Client: What surface does this nanobody cover on its target, a bacterial DsrE family protein?

Target: MKKVAVVVRDPGRQYEALRSALGCLLEDHQVSYVVLHEEIKPDEAFSDNLGFLEEMEGRRYSNNPANAEKYDFTLLGLPEIGELLREQEIIIPF

Starting binder: EVQLVESGGGVVQPGGSLRLSCVASRIASVIHSMAWYRQTPGNQRDWLATIYSDGEPGYADSVKGRFTVSRDNAKNTVYLQMNSLRPEDTALYYCRDNLYLYWGQGTLVTVSS

Here is the predicted structure of the unmutated complex.
Amino acid sequence: MKKVAVVVRDPGRQYEALRSALGCLLEDHQVSYVVLHEEIKPDEAFSDNLGFLEEMEGRRYSNNPANAEKYDFTLLGLPEIGELLREQEIIIPF
Amino acid sequence: EVQLVESGGGVVQPGGSLRLSCVASRIASVIHSMAWYRQTPGNQRDWLATIYSDGEPGYADSVKGRFTVSRDNAKNTVYLQMNSLRPEDTALYYCRDNLYLYWGQGTLVTVSS
Repeated sequence: MKKVAVVVRDPGRQYEALRSALGCLLEDHQVSYVVLHEEIKPDEAFSDNLGFLEEMEGRRYSNNPANAEKYDFTLLGLPEIGELLREQEIIIPF
Repeated sequence: EVQLVESGGGVVQPGGSLRLSCVASRIASVIHSMAWYRQTPGNQRDWLATIYSDGEPGYADSVKGRFTVSRDNAKNTVYLQMNSLRPEDTALYYCRDNLYLYWGQGTLVTVSS
């Protein structure tokens, strides 16, 4: 078990990043899915996979308040996302 | 390690006000981004407000203009001022350390005539 953060900046890759986070959870890692800047725009598949993330005890963070209100992300500012990332063993950027 | 204790809940009439407090005490004096959530029976906790470590606030649209979050770093305390309360604000209110994901035990707010 390792601490893994999947961090996505490119809104076009948010779903791909979520799938990678789920893959890491299936490998029995502690996973944080971190969405920077842009609000997600989930379709049904995206929403289903957020549900799977939660069921597998994955964590989700964003610095965008809309993601916290609408999609239950934990809201952090950029300095604290940096602190979170410093504690990770593996960082997968998108 | 952070220990969080909420207080200030109670019964209030519609249109009334309450001020909630959350003390981060005894184990660590670190105050990161702190958030307020609320929960009604059978539902997940809803995010209401966050106060960042630098004192900047953020609000859910549902409470913007009615609720104000603030912090007093000398007391390791975060506040939620709730004005113009409505019956639908009746809930268990929690504070949370958003970096380490610690929750308090909650304080009950009832808005009823």

Consultant: A patch of helices, strands and loop. The target's T74, L75, L76 and G77 run between acidic helices bearing E69, E80 and E83, with R59 and Y61 alongside. Numbering is sequential along each chain, not by an antibody scheme. All structures and binding changes here are computed rather than measured.

Client: Briefly: H32Q, Y52R and R96L in the binder, and predicted binding?

Consultant: They impair it greatly, and no reliable pose emerges. Originally H32 grazes target E80 and E83, Y52 rests against L75 and G77, and R96 hydrogen-bonds to T74. The loss cannot be pinned on one replacement.

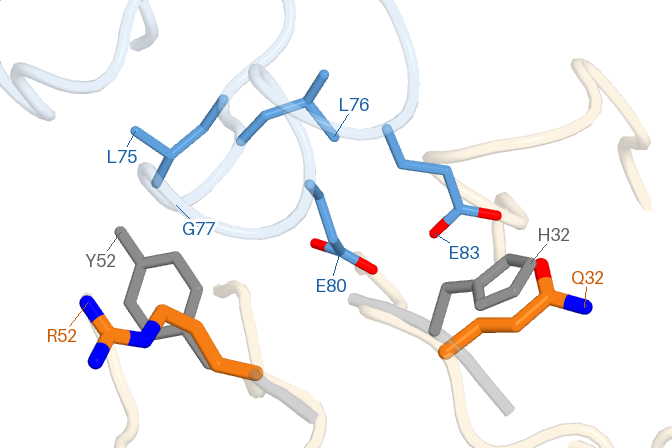
Y52R and H32Q overlaid on the earlier pose near target L75, G77 and E80, with old side chains gray, new ones orange and target residues blue. Dashes in these pictures mark polar contacts in a single prediction; the discussion ignores those that don't recur across predictions.

Client: Weaker or stronger: the binder with L101W?

Consultant: Weaker, by prediction. In CDR3, tryptophan keeps leucine's contacts with target R59 and Y61, adding T74 and a hydrogen bond to Y61. Binder S53 gains bonds to E80, but L99 loses target L76. The bulk may displace the loop, so added contacts need not help.

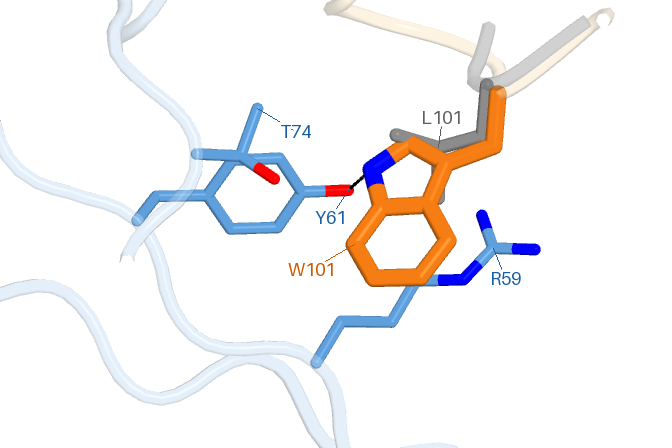
L101W beside target R59, Y61 and T74.

Client: Does the Y52N, L101I variant outperform the running best?

Consultant: No, it is predicted to underperform badly. Asparagine in CDR2 bonds to the target's G77 backbone and touches E80, but abandons L75. Isoleucine keeps R59 without Y61, and binder L99 again loses L76. Reduced nonpolar contact may outweigh the new hydrogen bonds.

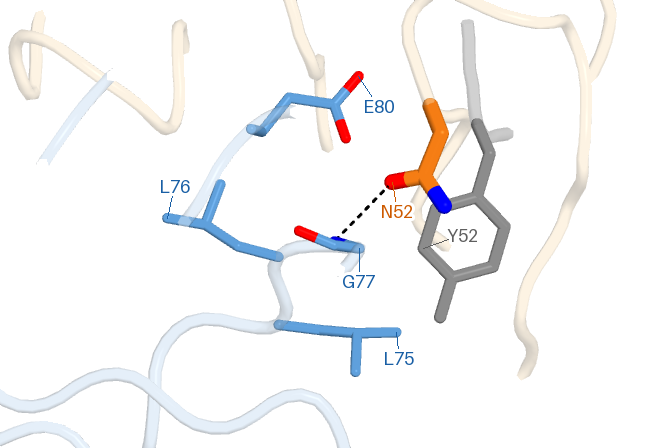
Y52N near target L75, G77 and E80.

Client: Quick question: do S33D, Y52R and Y100L improve binding?

Consultant: No, modelled binding is far worse, with no dependable pose. The replacements remove the side chains through which binder S33 bonds to target E80 and Y100 to E83, along with Y52's ring. Aspartate could also repel E80.

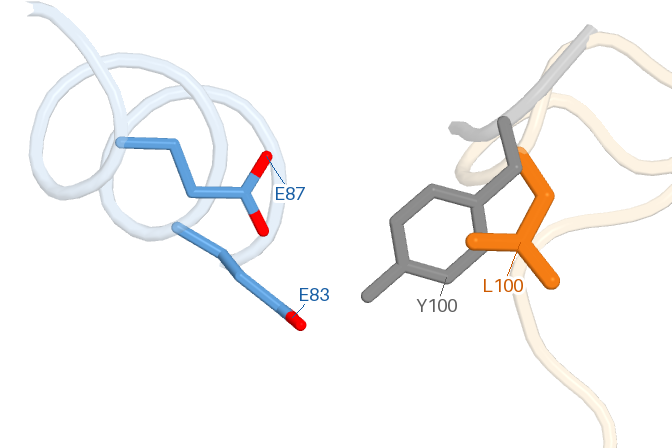
Y100L overlaid on the earlier pose near target E83 and E87.

Client: Briefly: S33R with Y100W?

Consultant: They sharply impair predicted binding, and the binder cannot be placed with confidence. Arginine might seem to suit target E80, but it is much longer than serine, while tryptophan lacks the tyrosine hydroxyl available to E83. Either could matter.

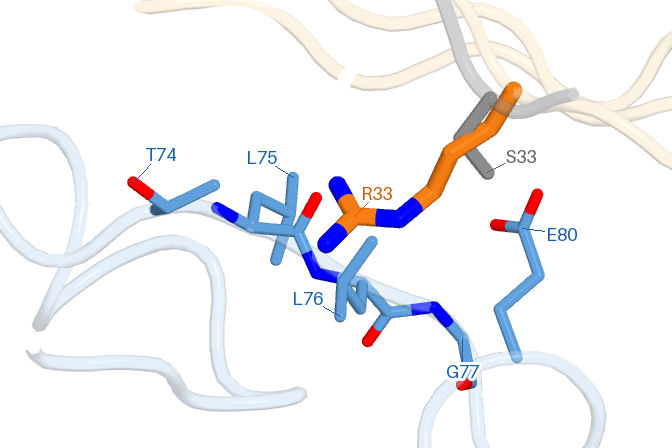
S33R overlaid on the earlier pose near target L76, G77 and E80.

Client: Weaker or stronger with G58A?

Consultant: Stronger in the model, so it becomes the running best. This CDR2 glycine has no lasting target contact, whereas alanine brushes P65 and L75. Its methyl may fill a small gap or steady the backbone.

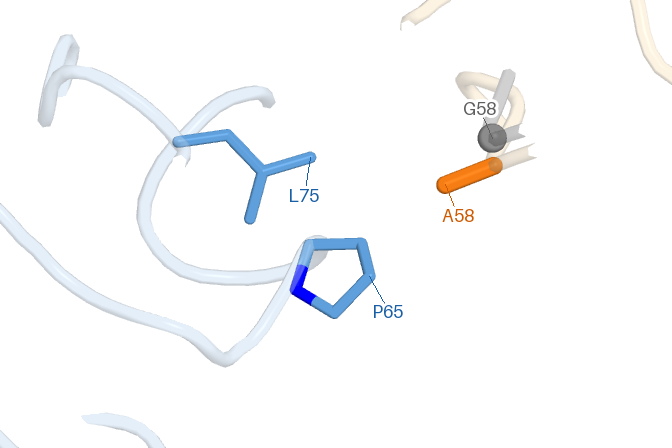
G58A beside target P65 and L75.

Client: Does Y52L with N98Q outperform that design?

Consultant: No, they are predicted to perform alike, so neither replacement stays. Leucine keeps target L75 and trades G77 for L76. Glutamine keeps T74 but loses asparagine's bond to the L75 backbone. Binder S53 gains E80 while W47 loses P65, so the changes may cancel.

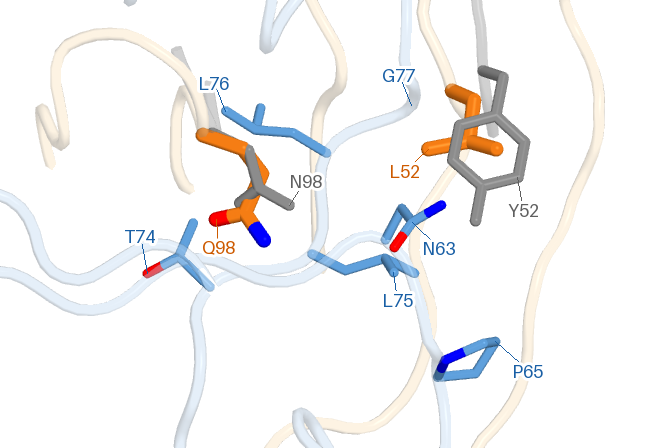
Y52L and N98Q along target T74, L75, L76 and G77.

Client: Do Y52E and N98D make it bind better?

Consultant: No, it is expected to bind far worse, and its placement is uncertain. Both put negative charge where the binder met target L75, on an already acidic surface. Aspartate also cannot donate asparagine's side-chain hydrogen bond.

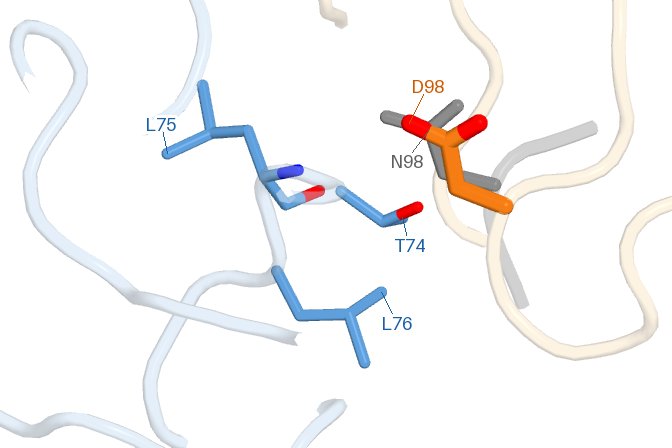
N98D near target T74, L75 and L76.

Client: Briefly: R96G and binding?

Consultant: It severely impairs predicted binding. The CDR3 arginine's hydrogen bond to target T74 disappears, glycine makes no steady contact, and the binder sits differently. Arginine probably helps fix its orientation.

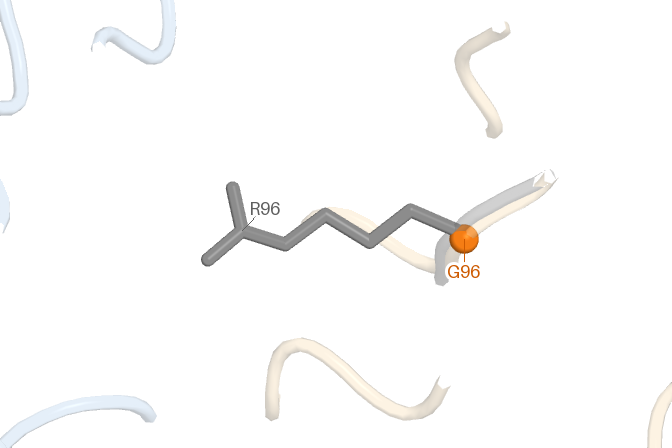
R96G with the old binder overlaid on the new pose, where no target residue is near enough to draw.

Client: Weaker or stronger with S33K?

Consultant: Much weaker by prediction, without a trustworthy pose. This CDR1 serine bonds to target E80 through both backbone and side chain. Lysine offers the complementary charge, yet fares badly, like the variants carrying arginine or aspartate. A small neutral hydroxyl seems to fit better.

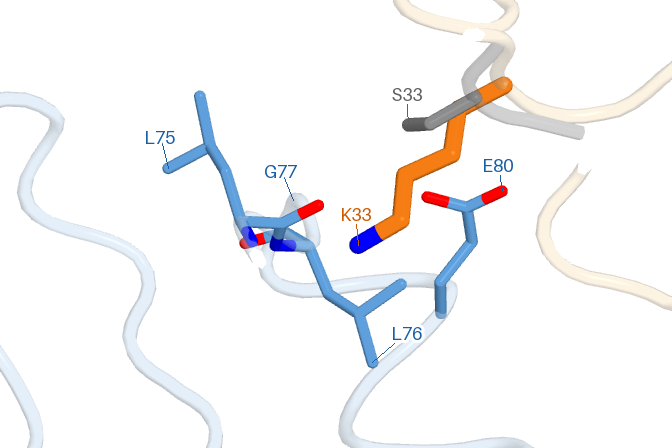
S33K overlaid on the earlier pose near target G77 and E80.

Client: Does R96K, N98I and L99I outperform the running best?

Consultant: No, the prediction is far poorer and yields no convincing pose. These CDR3 positions previously met target T74, the L75 backbone and E83. Lysine preserves charge but not arginine's bonding geometry, and the branched isoleucines may strain the loop. Their effects cannot be separated.

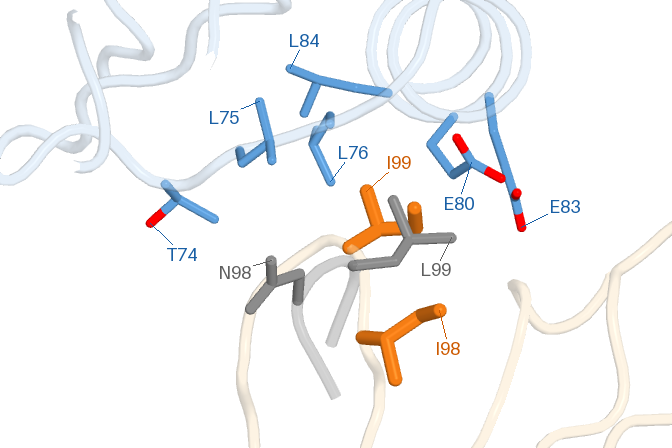
N98I and L99I near target T74, L75 and E83.

Client: Quick question: does T50L help?

Consultant: No, computed binding stays about the same, and threonine remains. Either CDR2 side chain lies against target L75, but with leucine, binder Y52 loses its own L75 contact. The larger group may simply take over its neighbour's share.

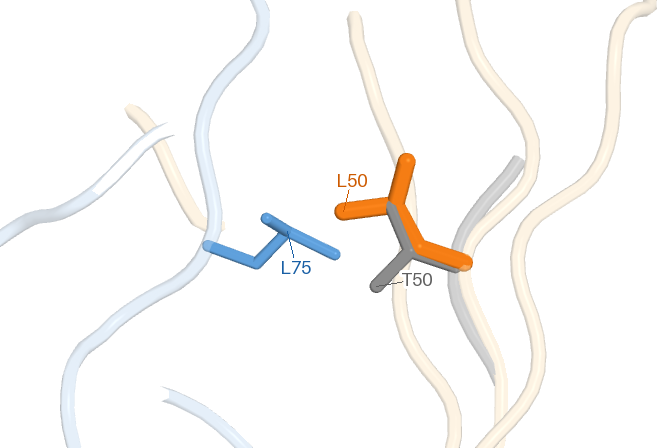
T50L beside target L75.

Client: Briefly: R96Y?

Consultant: It heavily impairs modelled binding, leaving the pose unresolved. Tyrosine can hydrogen-bond, but apparently cannot stand in for arginine at target T74. With glycine also faring badly, neither a tiny residue nor a ring seems suitable.

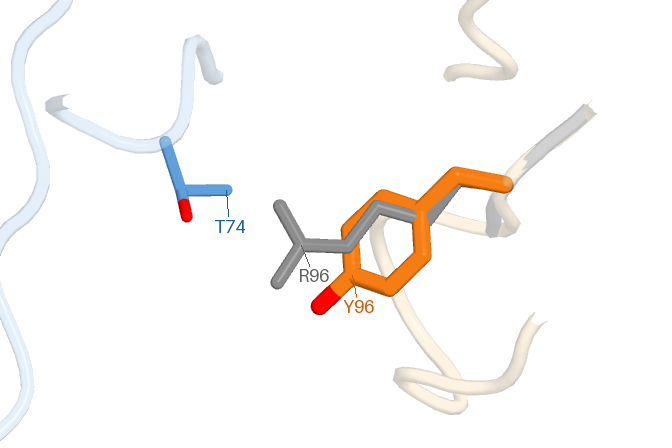
R96Y overlaid on the earlier pose near target T74.

Client: Weaker or stronger with Y52L and L99V?

Consultant: Predicted stronger, and both join G58A in the running best. L52 again meets target L75 and L76 instead of L75 and G77, and binder S53 gains E80. Valine gives up leucine's E83 contact and only skims L76 and E80. Leucine against leucines is plausible chemistry, but neither replacement is tested alone, and the contacts do not clearly explain the gain.

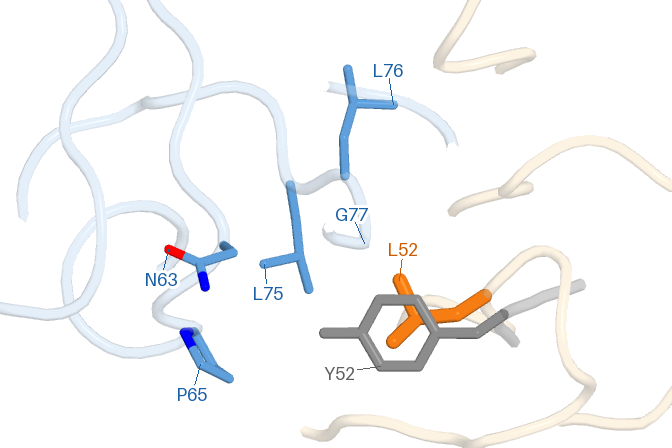
Y52L beside target L75, L76 and G77.

Client: Does H32N, N98Q and V99Y outperform that?

Consultant: Yes, it is predicted to, and all three carry forward. Tyrosine lies along the target helix at E80, E83, L84 and E87, hydrogen-bonding to E87 and the L84 backbone. N32, like histidine, hardly reaches E80, and Q98 keeps T74 while losing the L75 backbone bond. Tyrosine's reach is a plausible explanation, though its contribution is not isolated.

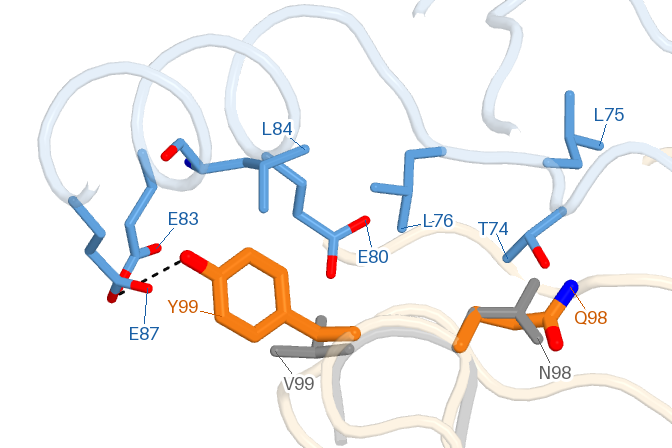
V99Y and N98Q near target T74, E80, E83, L84 and E87.

Client: Do N32H, T50M and L101W make it bind better?

Consultant: No, predicted binding falls steeply, and no pose is credible. Beforehand, these positions skim target E80 and contact L75 and R59. Tryptophan is suspect because it also hurt alone, but the other replacements may contribute.

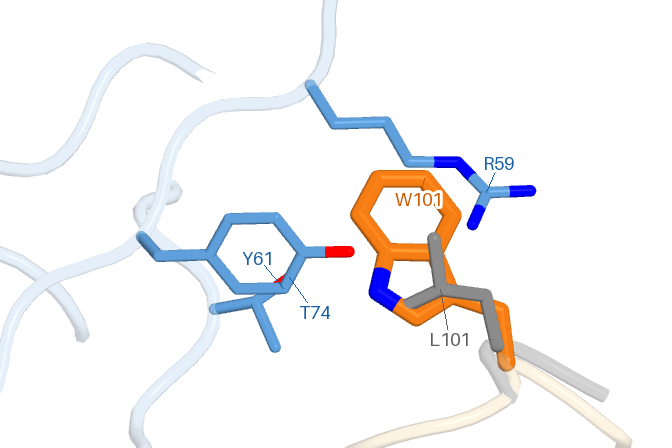
L101W near target R59, Y61 and T74.

Client: Briefly: Y99E with L101M?

Consultant: They greatly impair predicted binding. Glutamate loses tyrosine's helix contacts and sits near the like-charged target E87. Methionine adds Y61 and T74 to R59, while the bonds to E80 pass from binder S33 to S53. Lost packing and repulsion probably outweigh the additions.

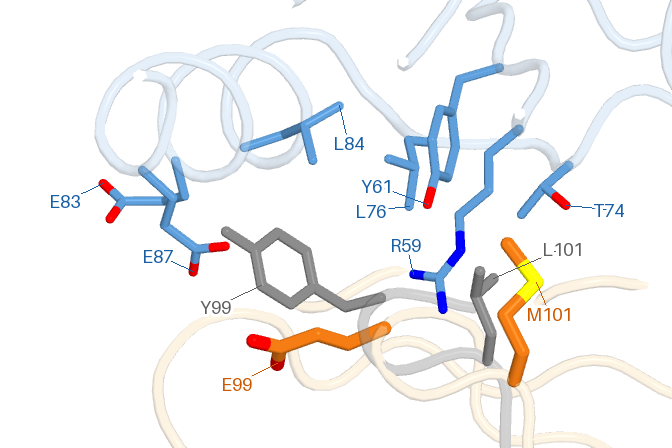
Y99E and L101M near target R59, Y61, E83 and E87.

Client: Which design comes out best overall?

Consultant: The one with H32N, Y52L, G58A, N98Q and V99Y, the last being L99Y relative to the start. It is predicted to bind far better than the starting binder, with a confidently modelled interface.

Final binder: EVQLVESGGGVVQPGGSLRLSCVASRIASVINSMAWYRQTPGNQRDWLATILSDGEPAYADSVKGRFTVSRDNAKNTVYLQMNSLRPEDTALYYCRDQYYLYWGQGTLVTVSS

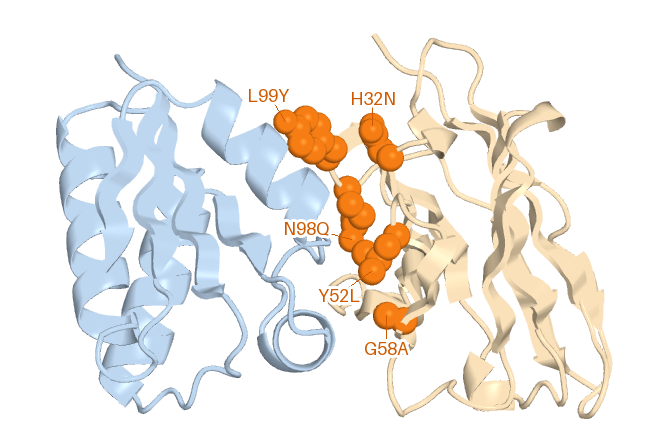
The final complex, with the target pale blue, the binder pale orange and side chains differing from the start as orange spheres.

Client: What does this target want from a binder?

Consultant: The predictions favor small, polar S33 at target E80, R96 bonded to T74, and an aromatic hydroxyl at binder position 99, reaching along the helix to E87. Around the target's L75 and L76, they favor uncharged packing from binder T50 and L52, with a small alanine at 58 and a neutral amide at 98 beside T74. Framework W47 covers target P65, A68, E69 and L75, and A60 and D61 meet E69, although these positions are untested. Leucine remains preferred at 101, against target R59.

They disfavor replacing binder S33 or R96 and putting tryptophan at 101. Variants with charge at 52, or acids at 98 or 99, also fare poorly, though always alongside other replacements. On this acidic surface, fit appears to matter more than simply adding positive charge or extra contacts.